# Fitting a helical minibinder to a bacterial J domain-containing protein

The site on this bacterial J domain-containing protein posed a problem of mixed chemistry. Along a largely helical surface, leucine, valine and phenylalanine lay among polar and charged side chains. A binder had to cover the hydrophobic patches without leaving their polar neighbours cut off from both water and bonding partners.

Target sequence: MDEHFKLQVNSLVKVMDDLDYYQILKLDQMAFDDDIKRAYFEESRLYHPDKYFNEPLEFQTMVTQVFKRVCEAYKVLCDKERRALYTRQISGPDRKKFLRFDLKVLEQERAKKEDEGQTPMGKKYYQLAKAAIQNKDFKGAKINLQLAVKMEPRNSTFAEKLKEVEDVLAMRRKL

Starting minibinder, 63 residues: SEELERLRRQLRALYLERIKVYNLYRAKGPSKKNKAEYDRQLKRLAKEIKKVEKQEKEAEARQ

Backbone model:
């Protein structure tokens, strides 16, 4: 076996927790889906544990860790929704926190985005507020968001949107 | 512990450089010139990594 490859595997095990999935697959963040698939085939073949059956157990353990990370990278990057979220998160201020994708993070983002109302009236007032915002009627938006919050006091989407509209209105008064 | 953190950052940078040197050699292909350059860079890195690994182990033992 190539001594240089053993050093490569050793280096990867020591630093791969500091690498994002694009770096694991030797890809640019702008990679096309075909590039991701091609890189996965190349890297998974290179680190496949079956190729190193006759090596010492310590090396087999290391190459398996790298192989699992390569597979983990592909599972996230081949899914457009997971990739979009992952890329956004590693590009932000908390990059180190998000280097390994957590499905719970996606579920939390879905829940936040989809909480546009649990009651018929809460949904109605929220839709009216959205239409008002689109028409730049921020006073009308505030009134409808206050009604939405009243209908669903624990709805964090309504509360956050109300605060955003209130901040816009406060900024206009100071100009 | 600032010494230990500094040594660990230095080691991570050296391991990353070793990865980049290997990847570049693989991409350029095996010629006498490319192999000689790769071997020279690898020797330098191996020596420096061994030195800093020893320092890191000693600093960790003092914690």
């Amino acid at each position: 076996m190539d001594e240089h490859f053993k050093l490569q595997v050793n280096s990867l095990v020591k630093v791969m927790d500091d690498l994002d999935y694009y770096q694991i697959l030797k890809l640019d963040q702008m990679a096309f889906d075909d590039d991701i698939k091609r890189a996965y085939f190349e890297e998974s073949r290179l680190y496949h544990p079956d190729k190193y059956f006759n090596e010492p157990l310590e090396f087999q353990t290391m190459v398996t860790q790298v192989f699992k990370r390569v597979c983990e990278a592909y599972k996230v990057l081949c899914d457009k929704e997971r990739r979009a979220l992952y890329t956004r998160q590693i590009s932000g201020p908390d990059r180190k926190k998000f280097l390994r994708f957590d499905l719970k993070v996606l579920e939390q983002e879905r829940a936040k985005k989809e909480d546009e109302g649990q009651t018929p009236m809460g949904k109605k007032y929220y839709q009216l507020a959205k239409a008002a915002i689109q028409n730049k009627d921020f006073k009308g938006a505030k009134i409808n968001l206050q009604l939405a919050v009243k209908m669903e006091p624990r709805n964090s989407t309504f509360a956050e949107k109300l605060k955003e509209v209130e901040d816009v209105l406060a900024m206009r008064r100071k100009l | 512990s600032e010494e230990l953190e500094r040594l660990r950052r230095q080691l991570r940078a050296l391991y990353l450089e070793r990865i980049k040197v290997y990847n570049l050699y693989r991409a350029k292909g095996p010629s006498k010139k490319n192999k000689a350059e790769y071997d020279r860079q690898l020797k330098r890195l191996a020596k420096e990594i061994k030195k800093v690994e020893k320092q890191e182990k000693e600093a960790e033992a003092r914690q």

Nothing was measured at the bench; all structures and binding effects were model predictions.

In the starting complex, binder helix 1 made most of the contacts. Its Y15, I19 and Y22 lay along the target between H4 and V15. Binder R12 formed a salt bridge with target D18, R18 hydrogen-bonded to target N10 and S11, and N23 to target Q8 and K26. From helix 2, Y38 and L42 met target H4. This design was the first baseline, meaning the best design so far. All mutations were in the binder.

## 1. R12→V, L16→F, D39→H, E53→K

Together these mutations gave a predicted loss. V12 touched target D18 but could not form the salt bridge, and K53 brought a positive charge near target K14. F16 settled against target L19, while position 39 stayed marginal. Poorer electrostatics may have outweighed the added packing, though no mutation was isolated.

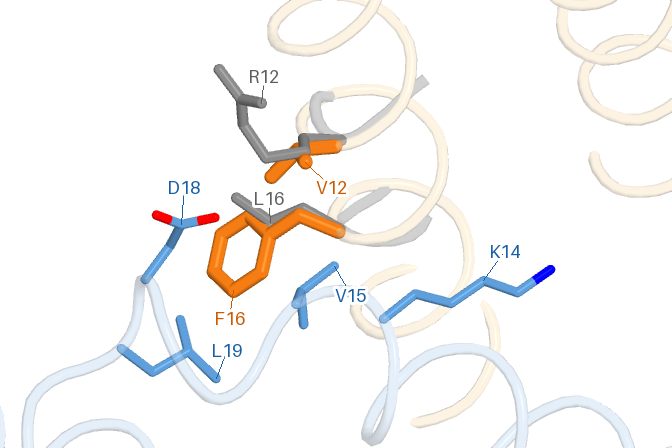
L16→F and R12→V near target K14, V15, D18 and L19, with old side chains gray, new ones orange and target residues blue. These views use one predicted model apiece and draw its polar contacts as dashes; some don't hold up in repeat predictions, and the text doesn't count them.

## 2. R18→M, Y38→H, D39→L, L42→V

This variant was predicted to be neutral and was not kept. M18 exchanged arginine's hydrogen bonds for packing against target L7 and S11. Target H4 lost its hydrogen bond from binder position 38 and its contact with position 42, but gained L39 as a neighbour. New contacts, including a salt bridge from binder R26 to target E43, may have offset the losses.

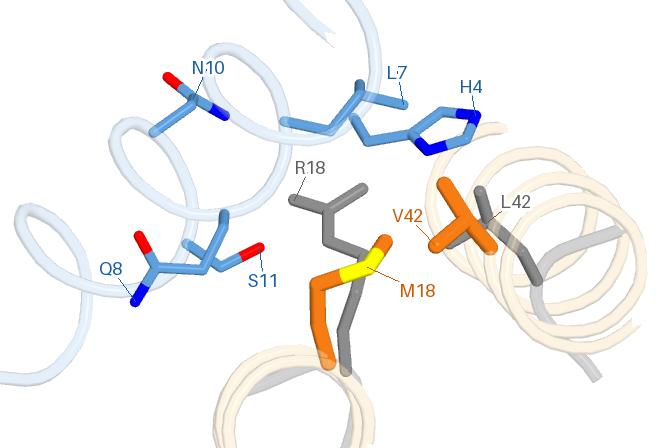
R18→M and L42→V with target H4, L7, Q8, N10 and S11.

## 3. I19→F

Phenylalanine left predicted binding about the same, and the baseline stood. The ring kept target Q8 and L12 and reached L19 in place of S11. Binder Y15 lost target V15, and L42 lost target H4, so the extra bulk appeared simply to redistribute contact.

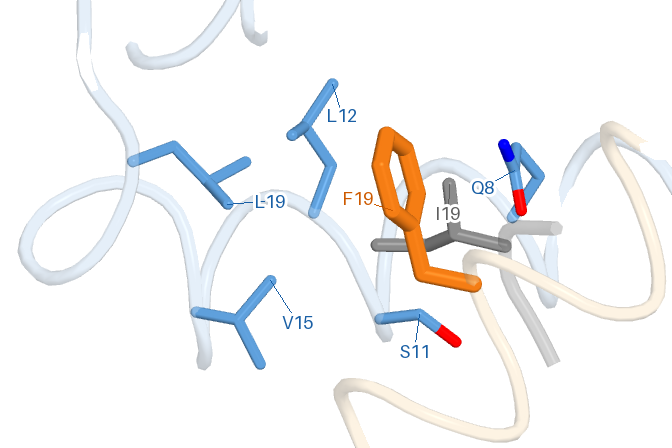
I19→F among target Q8, S11, L12, V15 and L19.

## 4. R12→M

This mutation produced a large predicted gain and became the baseline. The salt bridge to target D18 gave way to packing against target V15. Methionine's flexible, nonpolar chain plausibly suited that valine, while an exposed ion pair can be worth little in water. The effect may also have been indirect: binder R18 moved its hydrogen bonds from target N10 and S11 to H4, and binder Y25 came against that histidine.

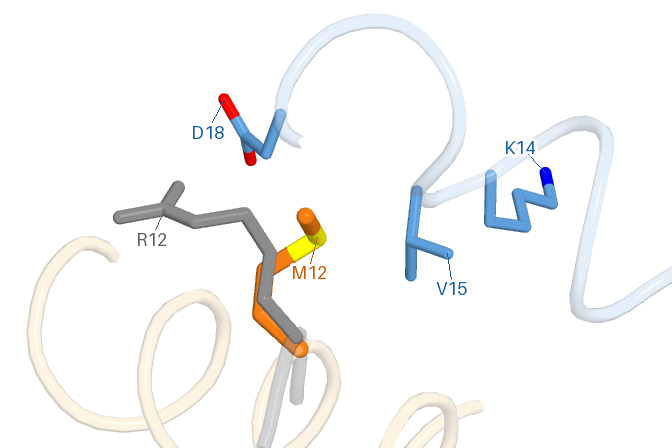
R12→M beside target K14, V15 and D18.

## 5. R18→K, L42→M

By the model, this variant was far less likely to bind. In the baseline, R18 hydrogen-bonded to target H4 and lay against L7, while binder L42 also touched H4. The variant could not be placed reliably, so no new contacts explained why these seemingly conservative changes cost so much.

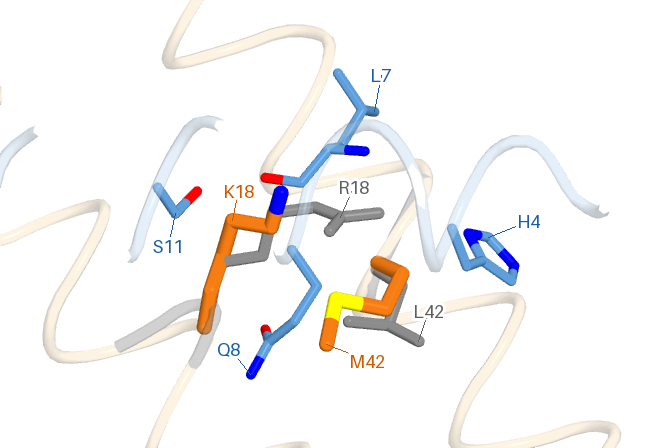
R18→K and L42→M overlaid on the baseline pose, near target H4, L7, Q8 and S11.

## 6. Y15→L, A46→S

The pair was predicted to be deleterious. L15 retained tyrosine's contacts with target S11, K14 and V15, and S46, like alanine, only grazed target L7. Binder R18 reverted to its original hydrogen bonds, and Y25 lost target H4. Leucine may have covered the surface less fully, but its effect was not separated from serine's.

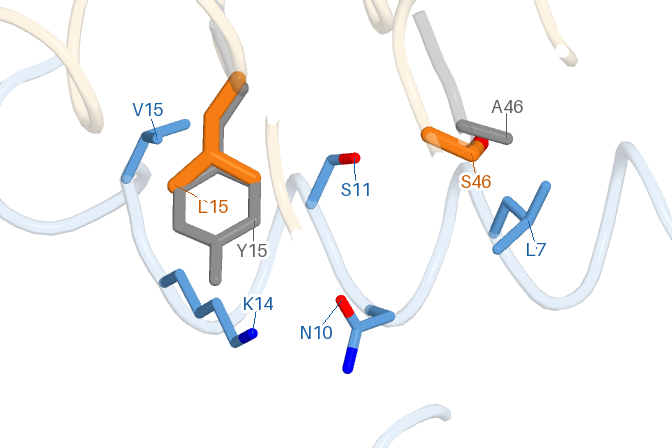
Y15→L and A46→S with target L7, N10, S11, K14 and V15.

## 7. M12→E, R18→K, L42→M, K43→Y

A large predicted loss followed these mutations. They replaced binder residues touching target V15, L7 and H4, and no dependable complex emerged. Glutamate could have been repelled by target D18, but the set also included the pair from variant 5, which had already given a large loss without it.

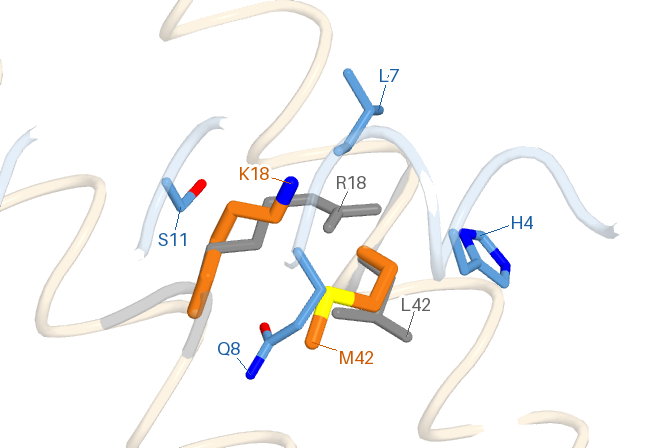
R18→K and L42→M superimposed on the baseline pose, with target H4, L7, Q8 and S11.

## 8. N23→H, Y25→V

This variant was expected to be a much weaker binder. N23 had hydrogen-bonded to target K26, and Y25 had rested on target H4. Histidine changes the hydrogen-bonding geometry and valine has less reach, but the binding mode was too uncertain to support either explanation.

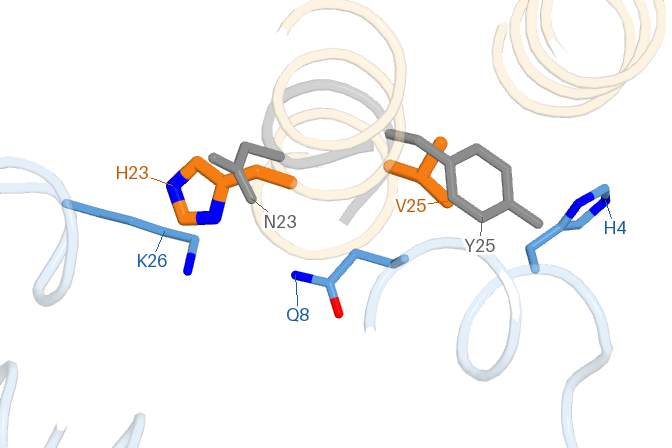
N23→H and Y25→V near target H4, Q8 and K26.

## 9. L42→Q

Glutamine at this helix 2 position was predicted to be strongly deleterious. It still touched target H4, but binder R18 shifted its hydrogen bonding from H4 to target S11, and binder Y15 lost contact with that serine. A polar amide may have been a poor substitute for leucine in supporting the surrounding packing.

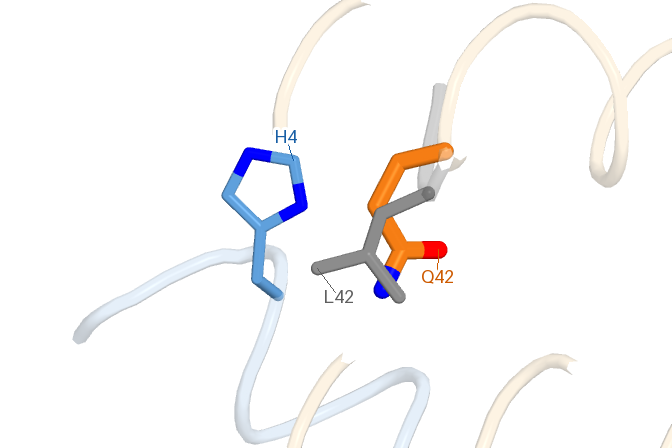
L42→Q beside target H4.

## 10. Y15→M, R18→S, I19→S, K43→R

The model judged this combination much less likely to bind. The original helix 1 residues had covered target H4, L7, S11, L12, K14 and V15, and binder K43 had also touched H4. The serines probably removed too much surface from the middle of the interface, although no reliable structure was available to check this.

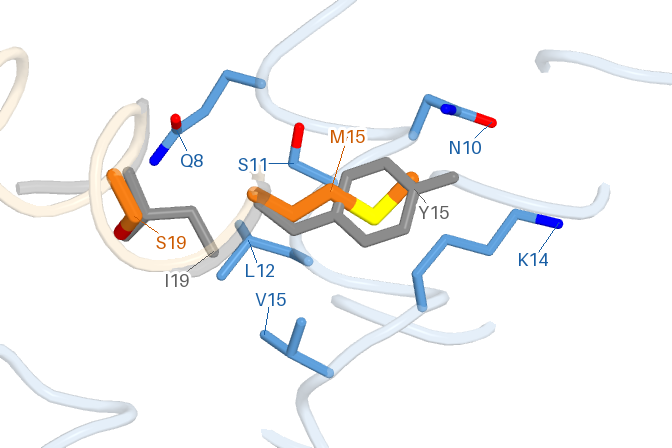
Y15→M and I19→S laid onto the baseline pose, with target Q8, S11, L12, K14 and V15.

## 11. M12→H, L16→F, Y22→S, L42→D

The result was a large predicted loss. M12 and L16 had covered target V15, Y22 had spanned target H4, F5 and Q8, and L42 had adjoined target H4. The model found no convincing placement. Removing an aromatic ring and charging a hydrophobic position were both plausible causes.

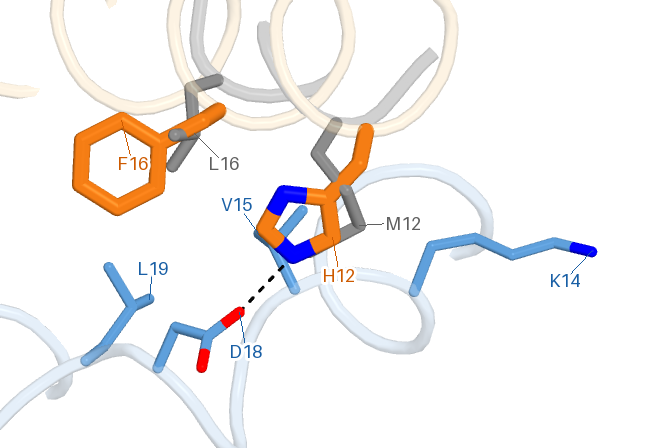
M12→H and L16→F near target K14, V15, D18 and L19.

## 12. Y15→Q, N23→D

These mutations were expected to weaken binding greatly. Yet Q15 hydrogen-bonded to target S11, D23 bonded to target Q8 and paired with K26, and further salt bridges appeared elsewhere. Binder position 15 no longer covered target K14, and binder R18 and Y25 lost interactions with target H4. The new polar contacts may not have repaid the lost packing and the cost of shedding water.

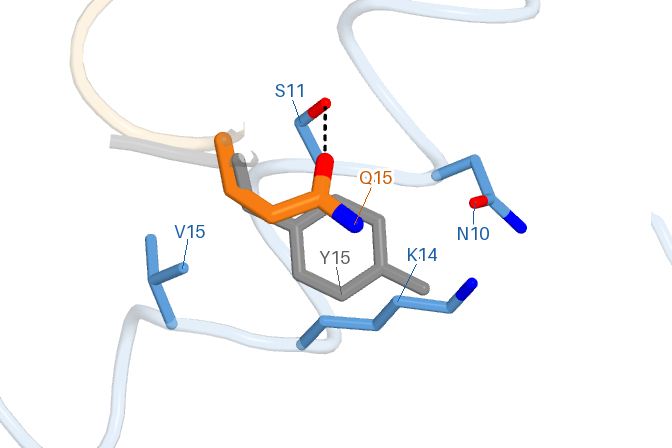
Y15→Q with target N10, S11, K14 and V15.

## 13. R18→F, I19→T

This pair was predicted to be beneficial and joined M12 in the baseline. F18 gave up the hydrogen bonds to target H4 and lay across H4, L7 and Q8. T19 kept target S11 and L12 and added Q8. An aromatic face beside a small hydroxyl-bearing residue plausibly matched this mixed surface, though neither could be credited alone.

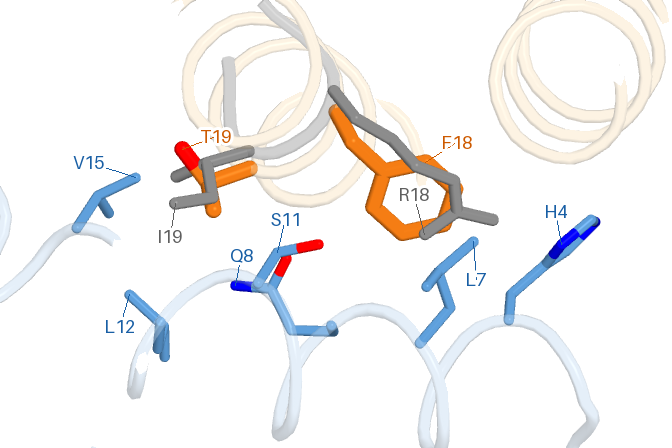
R18→F and I19→T with target H4, L7, Q8, S11, L12 and V15.

## 14. L42→Q

On the new baseline, this mutation again gave a large predicted loss. Q42 kept contact with target H4 and added a backbone hydrogen bond, but the binder shifted. Its M12 and Y15 left target K14, and Y15 also left target S11. This supported the inference that leucine helped seat the binder in a way glutamine could not.

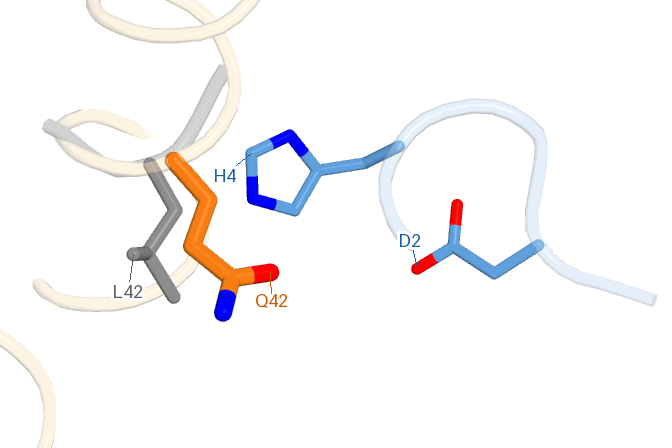
L42→Q near target D2 and H4, with the old binder laid onto the new pose.

## 15. M12→R, P30→V, K33→E, K43→R

The variant was expected to be a stronger binder and became the baseline. R12 regained the salt bridge to target D18 and hydrogen-bonded to the backbone of target K14. R43 paired with target E3, where lysine had only brushed H4. Binder Y22 also reached target D2, while V30 in the loop and E33 in helix 2 made no persistent target contact.

The arginines may have helped by engaging acids at opposite ends of the site. Given variant 4, however, R12 either worked better in this background or was carried by the other mutations.

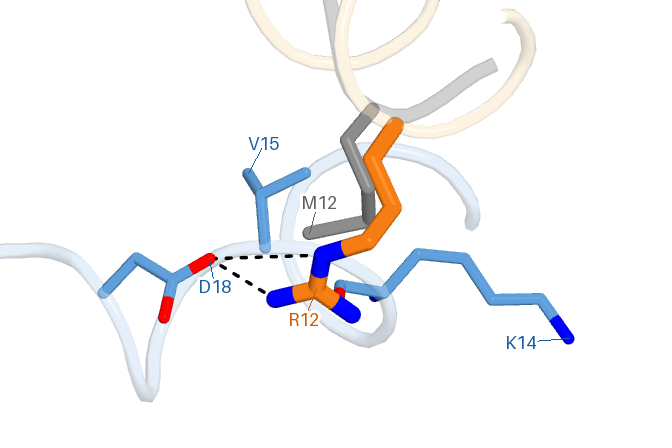
M12→R beside target K14, V15 and D18.

## 16. Y22→V

Valine made binding far less likely, by the model, and was not kept. Tyrosine had hydrogen-bonded to target D2 and covered D2, H4, F5 and Q8, whereas valine reached only Q8. Binder T19 also lost its packing, suggesting that the ring held the neighbouring helical turn against the target.

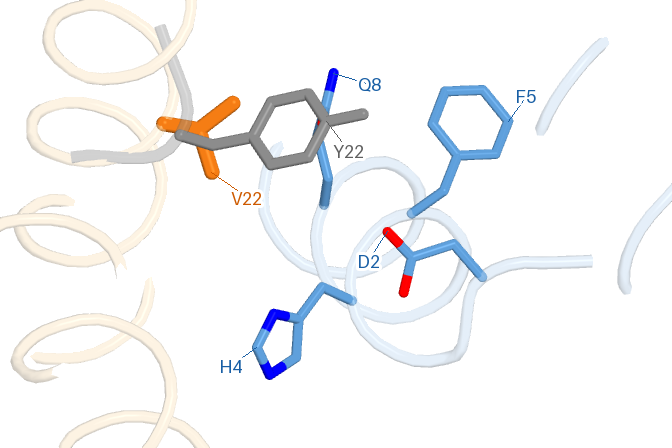
Y22→V with target D2, H4, F5 and Q8.

## The resulting design

Variant 15 was the best overall, with a confidently modelled interface and a large predicted gain over the start. It carried R18→F, I19→T, P30→V, K33→E and K43→R, with position 12 back to arginine.

Final sequence: SEELERLRRQLRALYLEFTKVYNLYRAKGVSKENKAEYDRQLRRLAKEIKKVEKQEKEAEARQ

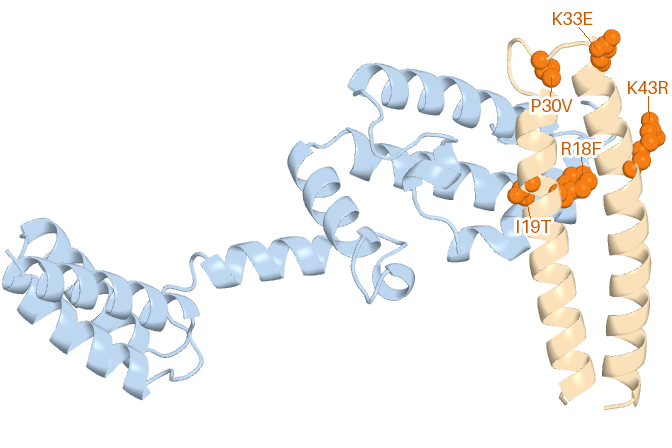
The whole final complex, with the target pale blue, the binder pale orange and side chains that differ from the start as orange spheres.

## What this target wants

The predictions favored an aromatic face on binder helix 1: Y15 over target S11 and K14, F18 over target L7 and Q8, and Y22 over target D2, H4, F5 and Q8. Of these, only Y22 was tested alone. Position 19 accepted isoleucine or phenylalanine, and threonine alongside F18. On helix 2, leucine was favored at 42 beside target H4, although valine was tolerated in one combination.

Around this core, the best model placed binder N23 against target K26, R43 against target E3, and R12 against target D18. Position 12 appeared to depend on context, since methionine against target V15 was strongly favored in the starting background.

The predictions argued most directly against shrinking binder Y22 to valine or putting glutamine at 42. Every combination that replaced Y15 also lost ground. Extra hydrogen bonds and salt bridges did not reliably improve predicted binding when they came at the expense of the central packing.